Engineer: The target is an SCO family protein from an Actinomycetes bacterium, possibly a single domain of it.

Target sequence: MPDFSLRNYDGRLVRSSDLRGRVTVLTFLDSQCRESCPVIAWTVARVVESLTPTERRGVRAVAISTDPTEDTRVSVRRFLARNRALGKLQYLGGGQPERALRRVWKSFLVLSSLESGQDTLHSAPVRIYERSGTWVATLHAGADLTPANLAHDIRVVLEQG

Starting binder, an 89-residue minibinder: MIKITKVEAEEKNGKVKKIELEVEVNGLKAKVIIDAVRDLTHFFLSMDGPPAIRISGLIKNIIVEVNGEKKGEVRSPEELVKLLLKLSQ

Co-folded model of the target and the binder:
């Protein structure tokens, strides 16, 4: 997992080092996106809800903003509420300088997809990083991102360490 | 630039568990063997801007071969990209 330091929509600072020791479900969202982003947020939130208390303590779900200029505290909170994802999914980087976000996107190897707006419309990534920070799984909206697949992958990664 | 020149998939019990790629990186030709715990359903390479490889599935391991010789074993798309670029100079 690349190093980052970004603020959650509630103002709390979240660093990549804070995620080490837990399985991280990571995605990239825009609060104004009407297609894949609602599906991703809803699916991740439903799976987090389905975890046992022990499993949930070992998991963090994080979205990184793809539009920090348009992502405000209000727009992000509204987006999360509409998808029943409040308290289930952290949402980082809204209102922060775009240049800082571009460095983060580049480090995650997603810069070209996010910038062009020509990413595959039927496919948007959700990644799983194991406790060490190694990227071990990817699921795509419109393909294999389902509650069953995401829950399965999280549980396998939790058991592996 | 990372280019996929060939894709082969192996199925077991009706599920894709292994994908073999032939790739070219700055003139280097390499074979990439991806084993998965869960079915591999999507695989993308993005060549716009920095090189990127997108793999959909729960990855067990990724082996890189050049001229029939194993050059590395990695567990993530990020490590795969780094290894391919390193091998290509």
């Amino acid at each position: 997992m690349p190093d980052f330091s970004l603020r959650n929509y509630d103002g709390r600072l979240v660093r990549s080092s804070d995620l080490r020791g837990r399985v991280t479900v990571l995605t990239f969202l825009d609060s104004q996106c009407r297609e894949s982003c609602p599906v991703i947020a809803w699916t991740v939130a439903r799976v987090v809800e389905s975890l046992t208390p022990t499993e949930r303590r070992g998991v963090r779900a994080v979205a990184i903003s793809t539009d920090p200029t348009e992502d405000t505290r209000v727009s992000v909170r509204r987006f999360l509420a509409r998808n029943r994802a409040l308290g289930k999914l952290q949402y980082l980087g809204g209102g922060q300088p775009e240049r800082a976000l571009r460095r983060v996107w580049k480090s995650f190897l997603v810069l070209s997809s996010l910038e062009s707006g020509q990413d595959t419309l039927h496919s948007a990534p959700v990644r799983i990083y194991e406790r060490s920070g190694t990227w071990v799984a990817t699921l795509h909206a419109g393909a294999d991102l389902t509650p069953a697949n995401l829950a399965h992958d999280i549980r396998v990664v939790l058991e592996q360490g | 630039m990372i280019k996929i020149t060939k894709v082969e998939a192996e199925e077991k019990n009706g599920k894709v568990k292994k994908i073999e790629l032939e790739v070219e990186v700055n003139g280097l030709k390499a074979k990439v063997i991806i084993d998965a715990v869960r079915d591999l359903t999507h695989f993308f390479l993005s060549m716009d801007g920095p090189p990127a490889i997108r793999i959909s599935g729960l990855i067990k391991n990724i082996i890189v071969e050049v001229n029939g010789e194993k050059k590395g074993e990695v567990r993530s798309p990020e490590e795969l990209v780094k290894l391919l670029l390193k091998l290509s100079q």

What is the site like?

Analyst: It spans a target strand, Val136 to Leu139, and nearby helices and loops. All structures and binding changes here are computed from modelled interfaces, not measured. Each step is compared with the template, the best design so far.

Engineer: The starting binder has no reliable placement, so its loop residue Pro51 and fifth-strand Leu58 have no known contacts. Are the replacements P51V and L58S expected to enhance or reduce affinity?

Analyst: They are expected to reduce it, so the template stays. The variant also lacks a reliable placement, leaving no contacts to explain the drop.

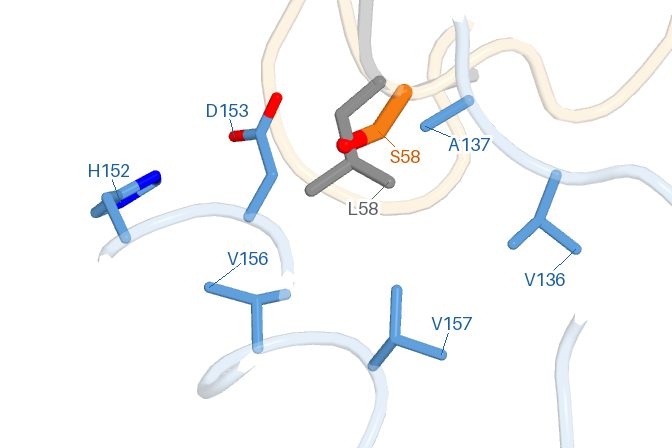
L58S near target Val136, Ala137 and Val156, with the old side chain gray, the new one orange and target residues blue. In every panel, a dashed line is a polar contact in that particular model; some don't hold up in repeat predictions, and the text doesn't count them.

Engineer: Imagine a version differing only by L45F, in the binder's fourth strand, and S88A, in its helix. Neither old residue has known contacts. How would affinity compare?

Analyst: It is predicted to be higher, and this becomes the template. The binder now has a defined placement, yet neither Phe45 nor Ala88 touches the target consistently. Any effect may be indirect, and neither can be credited alone.

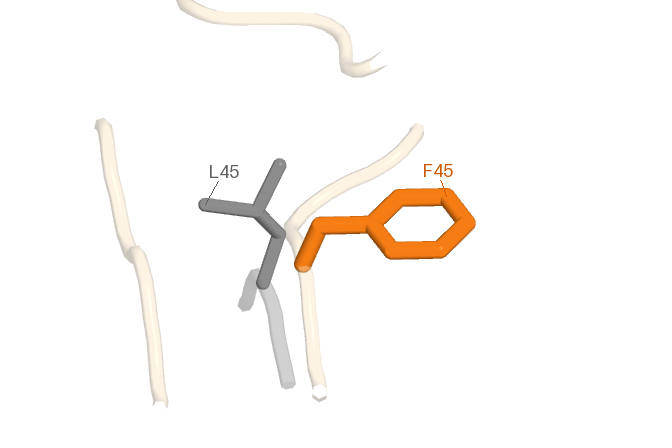
L45F, with no target residue close enough to be drawn.

Engineer: Binder Leu58 now rests against target Val136, Ala137, Asp153 and Val156, while loop residue Arg75 forms a salt bridge with target Glu130. Do L58W and R75N bring stronger binding?

Analyst: No, predicted binding weakens sharply, and the placement becomes uncertain. Tryptophan may crowd a patch that fits leucine, and neutral asparagine cannot make the salt bridge. Either could be responsible.

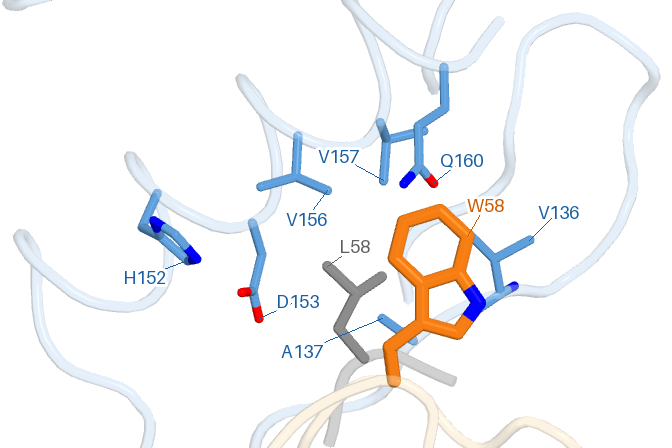
L58W with target Val136, Ala137, Asp153 and Val156.

Engineer: Ser56, in the binder's fifth strand, hydrogen-bonds to target His140 and Asp144. Tell me whether S56V gains or loses affinity.

Analyst: It loses a great deal in the prediction, with no dependable docking left. Valine has no hydroxyl, so it probably leaves those polar target residues facing a branched hydrocarbon they cannot bond with.

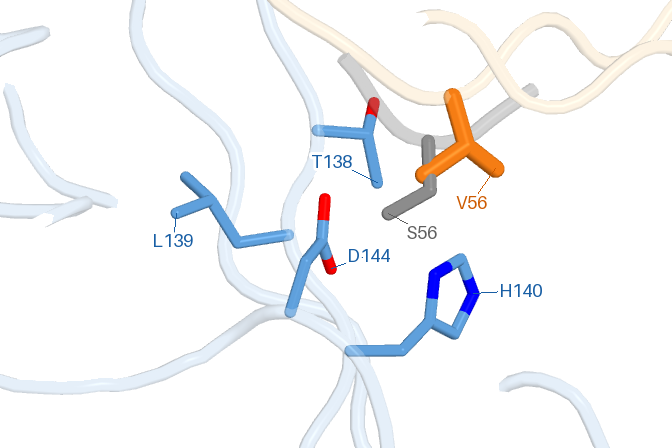
S56V with target His140 and Asp144.

Engineer: Binder Ser76, in a loop, and Pro77, at the start of the helix, both lie against target Trp135. Should we expect S76G with P77W to enhance or reduce affinity?

Analyst: Expect a large enhancement; both enter the template. Gly76 only grazes target Thr134 and Trp135, but Trp77 presses against Leu114 and Trp135 and makes a backbone hydrogen bond with Trp135. Elsewhere, binder Ala52 meets target Ser116, Ser56 bonds to the His140 backbone, and Ile59 leans on Val136. Unlike proline, tryptophan offers a backbone NH and a broad ring, which may help, although glycine could contribute too.

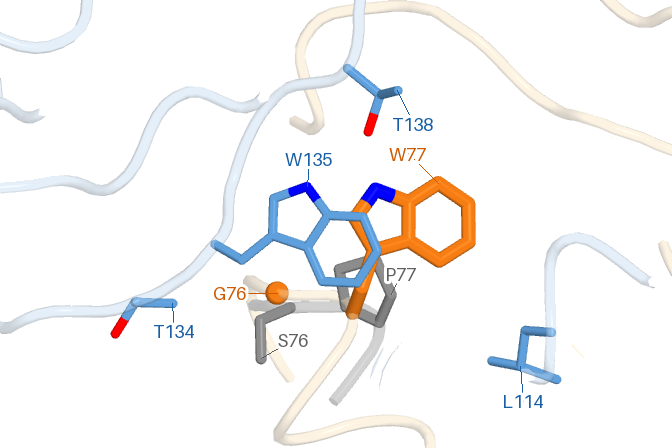
P77W and S76G with target Leu114, Thr134 and Trp135.

Engineer: Arg38, in the binder's third strand, forms salt bridges with target Asp144 and Asp153 and lies along Asn149 and His152. With only R38L, how would affinity compare?

Analyst: It is predicted to be far lower, and the binder no longer settles in one place. Leucine cannot pair with the aspartates, so an electrostatic anchor is probably lost.

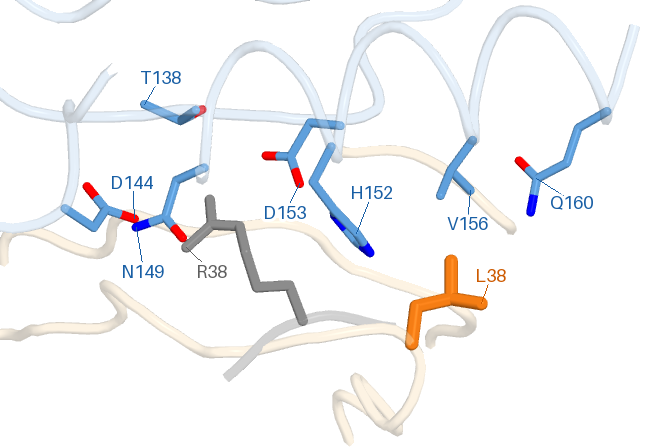
R38L, overlaid on the template's pose, with target Asp144, Asn149, His152 and Asp153.

Engineer: Binder Met47, in a loop, has no consistent target contact. Ile59, in the fifth strand, touches target Val136 and pairs with its backbone. Do M47T and I59M strengthen binding?

Analyst: No, modelled binding is much weaker, with no reliable placement. Beta-branched isoleucine favors strand geometry, so flexible methionine may loosen the pairing. An effect of Thr47 cannot be excluded.

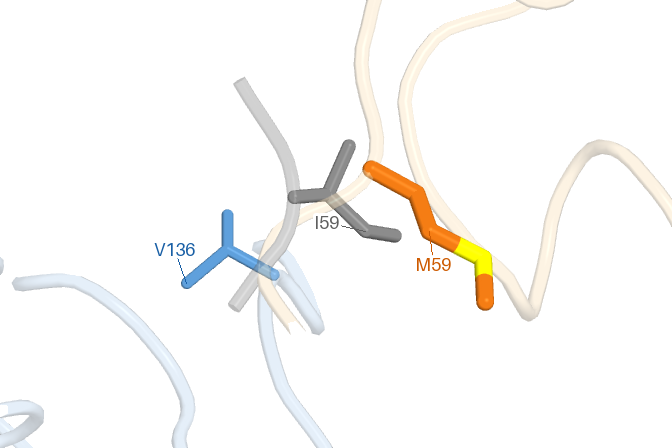
I59M with target Val136.

Engineer: Take binder Arg38, with its aspartate partners, and Met47, with no steady partner. Does a variant with R38N and M47L gain or lose affinity?

Analyst: It loses heavily in the model, and its docking is uncertain. Asparagine is polar but short and uncharged, so the missing salt bridges are a plausible cause, though Leu47 is not tested separately.

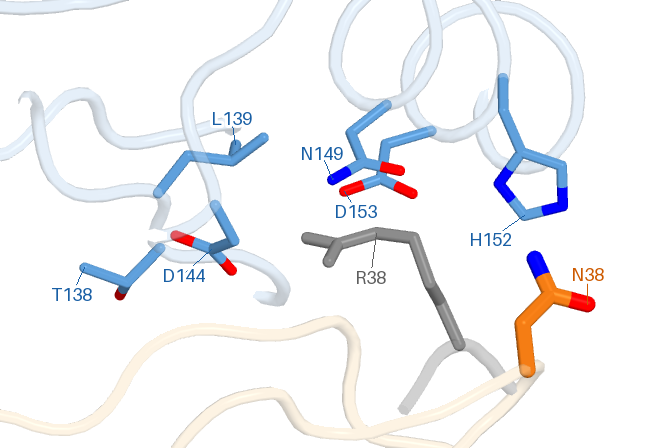
R38N, overlaid on the template's pose, with target Asp144 and Asp153.

Engineer: Is R38S alone, at that same position between target Asp144 and Asp153, expected to enhance or reduce affinity?

Analyst: It is expected to reduce it. Ser38 makes no lasting contact, and the binder shifts: His42 reaches target Asp144 and Leu58 reaches Val157, while Phe43 leaves His140 and Ala143, and Ala52 leaves Ser116. Small serine may permit a rearrangement that softens the loss of the charge.

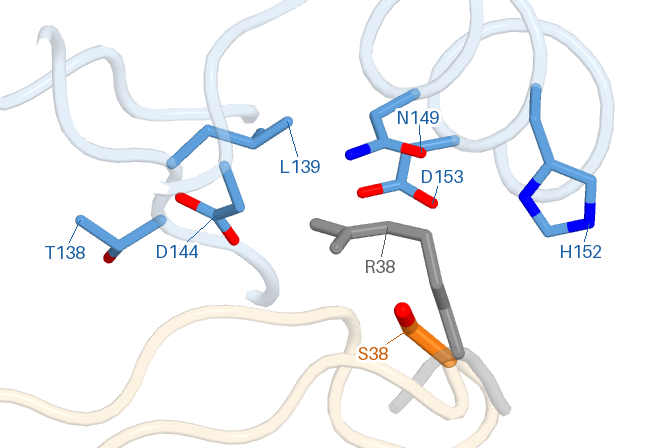
R38S with target Asp144, His152 and Asp153.

Engineer: Arg54, in the binder's fifth strand, has a salt bridge to target Glu115, a hydrogen bond to Ser123 and contact with His140. Imagine only R54Y. How would affinity compare?

Analyst: It would be lower, by prediction. Tyr54 lies against target Thr120, Ser123 and His140, and binder Ala52 picks up Gln118. That packing apparently does not repay the lost salt bridge and hydrogen bond.

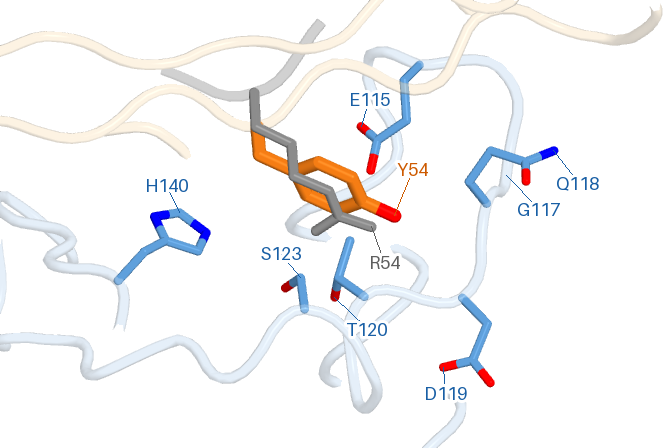
R54Y with target Glu115, Thr120, Ser123 and His140.

Engineer: Binder Arg75 pairs with target Glu130, and helix residue Glu79 just brushes Thr134. Do R75Y and E79Q bring stronger binding?

Analyst: No, computed binding weakens. Tyr75 only skims target Thr134 and Val136, Gln79 still brushes Thr134, and binder Ser56 loses its bond to the His140 backbone. The missing salt bridge is the likelier cause, though the replacements are not separated.

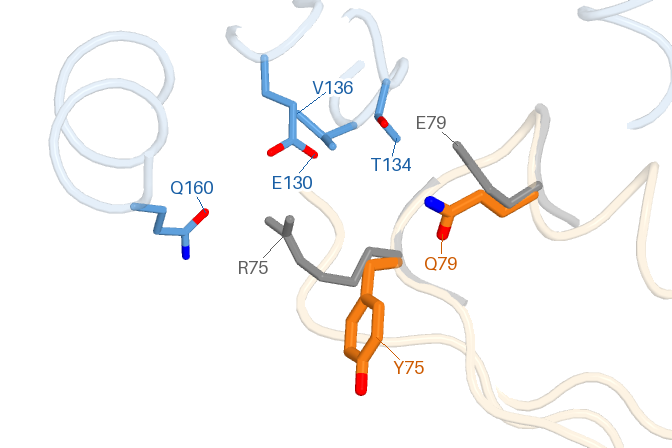
R75Y and E79Q with target Glu130, Thr134 and Val136.

Engineer: Binder Trp77 touches target Leu114 and Trp135 and bonds to the Trp135 backbone. Tell me whether W77N gains or loses affinity.

Analyst: It loses predicted affinity. Asn77 keeps both interactions with Trp135 but misses Leu114, and the contacts that binder Ala52, Ser56 and Ile59 gained when Trp77 arrived disappear. This suggests the large ring helps seat the binder, beyond what the backbone bond provides.

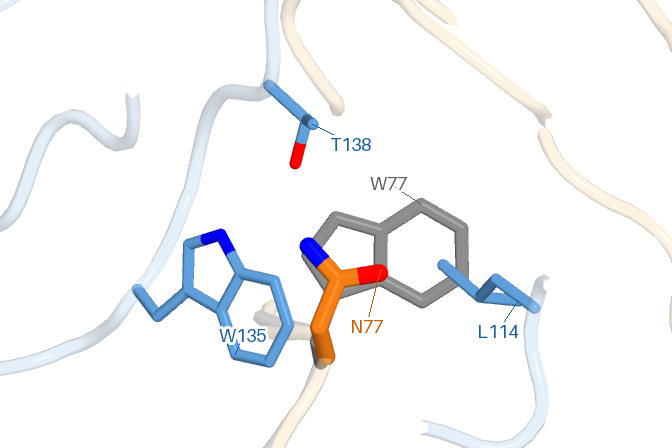
W77N with target Leu114, Trp135 and Thr138.

Engineer: Binder Arg38 bridges target Asp144 and Asp153, while Ser56 bonds to His140, Asp144 and the Thr138 backbone. Are R38W and S56N expected to enhance or reduce affinity?

Analyst: A steep reduction is expected, with no trustworthy placement. Tryptophan lacks the charge, and asparagine, though polar, may be too large for serine's niche. Both disturb partners of Asp144, and their effects cannot be disentangled.

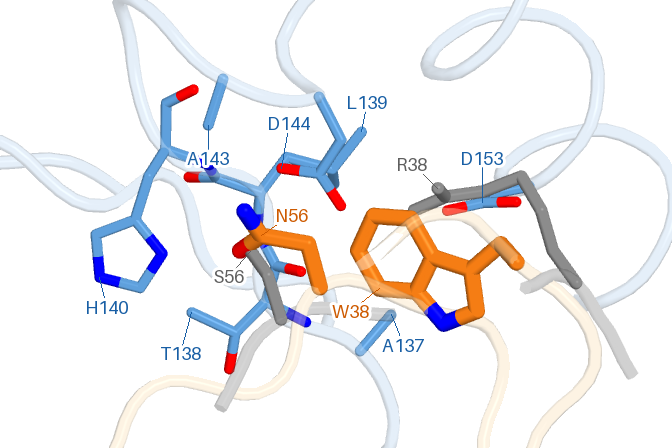
R38W and S56N, overlaid on the template's pose, with target Thr138, His140, Asp144 and Asp153.

Engineer: Gly57, in the binder's fifth strand, pairs backbone to backbone with target Thr138. How would a version with only G57Q compare?

Analyst: Its modelled affinity is far lower, and it has no settled docking. Glutamine could in principle make the same backbone bond, so the likely problem is a side chain wedged where the strands approach closely.

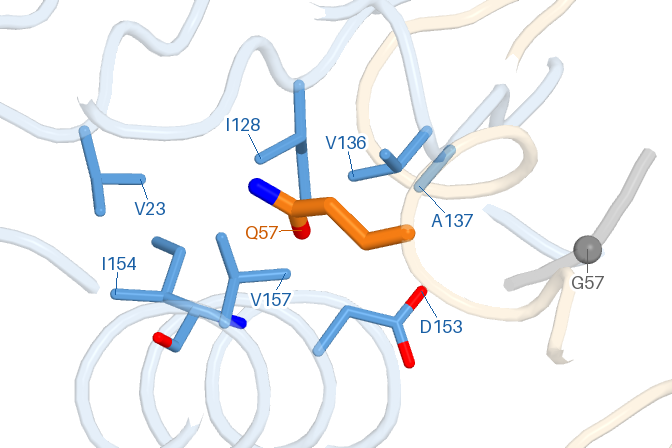
G57Q, overlaid on the template's pose, with target Val136, Ala137 and Asp153.

Engineer: Glu78, in the binder's helix, hydrogen-bonds to the backbone of target Met1 and touches Leu111. Does E78D bring stronger binding?

Analyst: Yes, stronger binding is predicted, and Asp78 joins the template. It now lies against target Trp135 and bonds to its backbone. Binder Arg38 adds contact with Leu139 and Glu79 settles on Thr134, while Phe43 leaves Ala143. The shorter side chain seems to keep its carboxylate beside Trp135, reinforcing the region Trp77 holds.

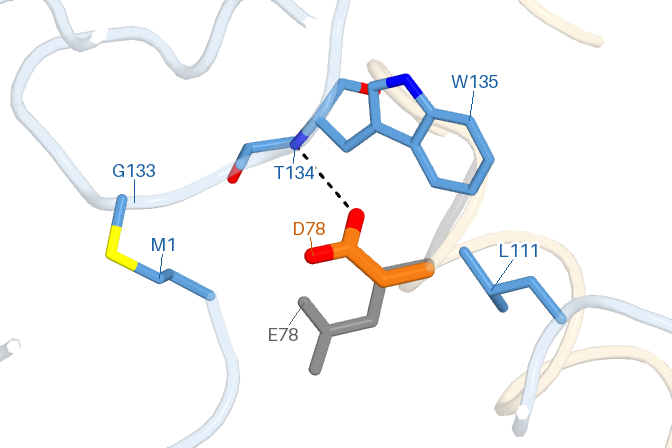
E78D with target Met1, Leu111 and Trp135.

Engineer: Ile2, in the binder's first strand, grazes target Ser113, and Phe43, in the fourth, rests on His140. Does a variant with I2V and F43E gain or lose affinity?

Analyst: It loses affinity in the prediction. Val2 gains a backbone hydrogen bond to target Ser113 and contact with Leu114, but Glu43 gives up His140 and hardly reaches Ala143. Binder Arg54 bonds to the Ser123 backbone, while Arg38 leaves Leu139. Trading an aromatic ring for an acid near Asp144 may outweigh the gains, though neither replacement is isolated.

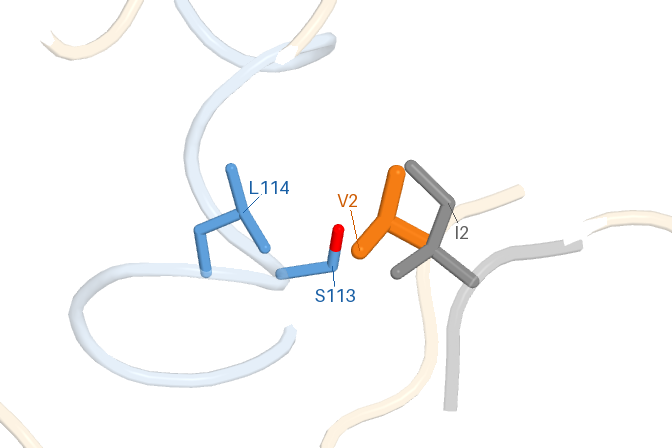
I2V with target Ser113 and Leu114.

Engineer: Which design is best overall?

Analyst: The template carrying L45F, S76G, P77W, E78D and S88A. It has a confidently modelled interface and is predicted to bind far better than the start.

Final sequence: MIKITKVEAEEKNGKVKKIELEVEVNGLKAKVIIDAVRDLTHFFFSMDGPPAIRISGLIKNIIVEVNGEKKGEVRGWDELVKLLLKLAQ

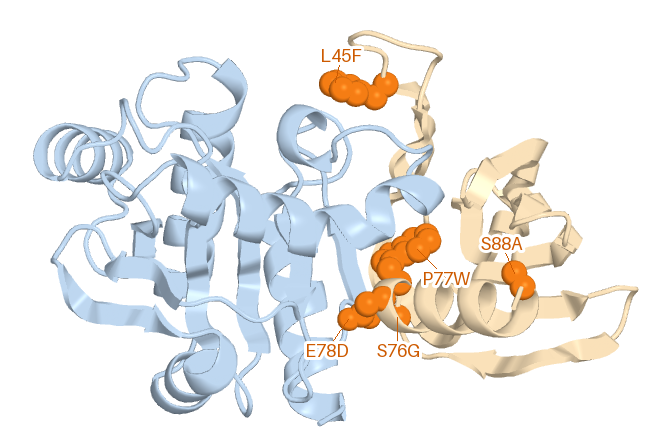
The final complex, with the target pale blue, the binder pale orange and side chains that differ from the start as orange spheres.

Engineer: What does this target want from a binder?

Analyst: The predictions favor a binder strand paired with the target's strand at Val136 and Thr138. Along it go a small hydroxyl at Ser56 for target His140 and Asp144, no side chain at Gly57, and moderate hydrophobic bulk at Leu58 and Ile59, although those last two were changed only alongside other residues.

Around that strand, they favor arginines facing the target's acids: Arg38 at Asp144 and Asp153, Arg54 beside Glu115, and probably Arg75 at Glu130. Target Trp135 suits the large ring of Trp77 and the short acid of Asp78. Binder Phe43 covers target His140, and Phe45 ends up against His122 and Ser123.

The predictions argue against removing those positive charges, enlarging positions 56 to 58, or giving up the aromatic rings at 43 and 77.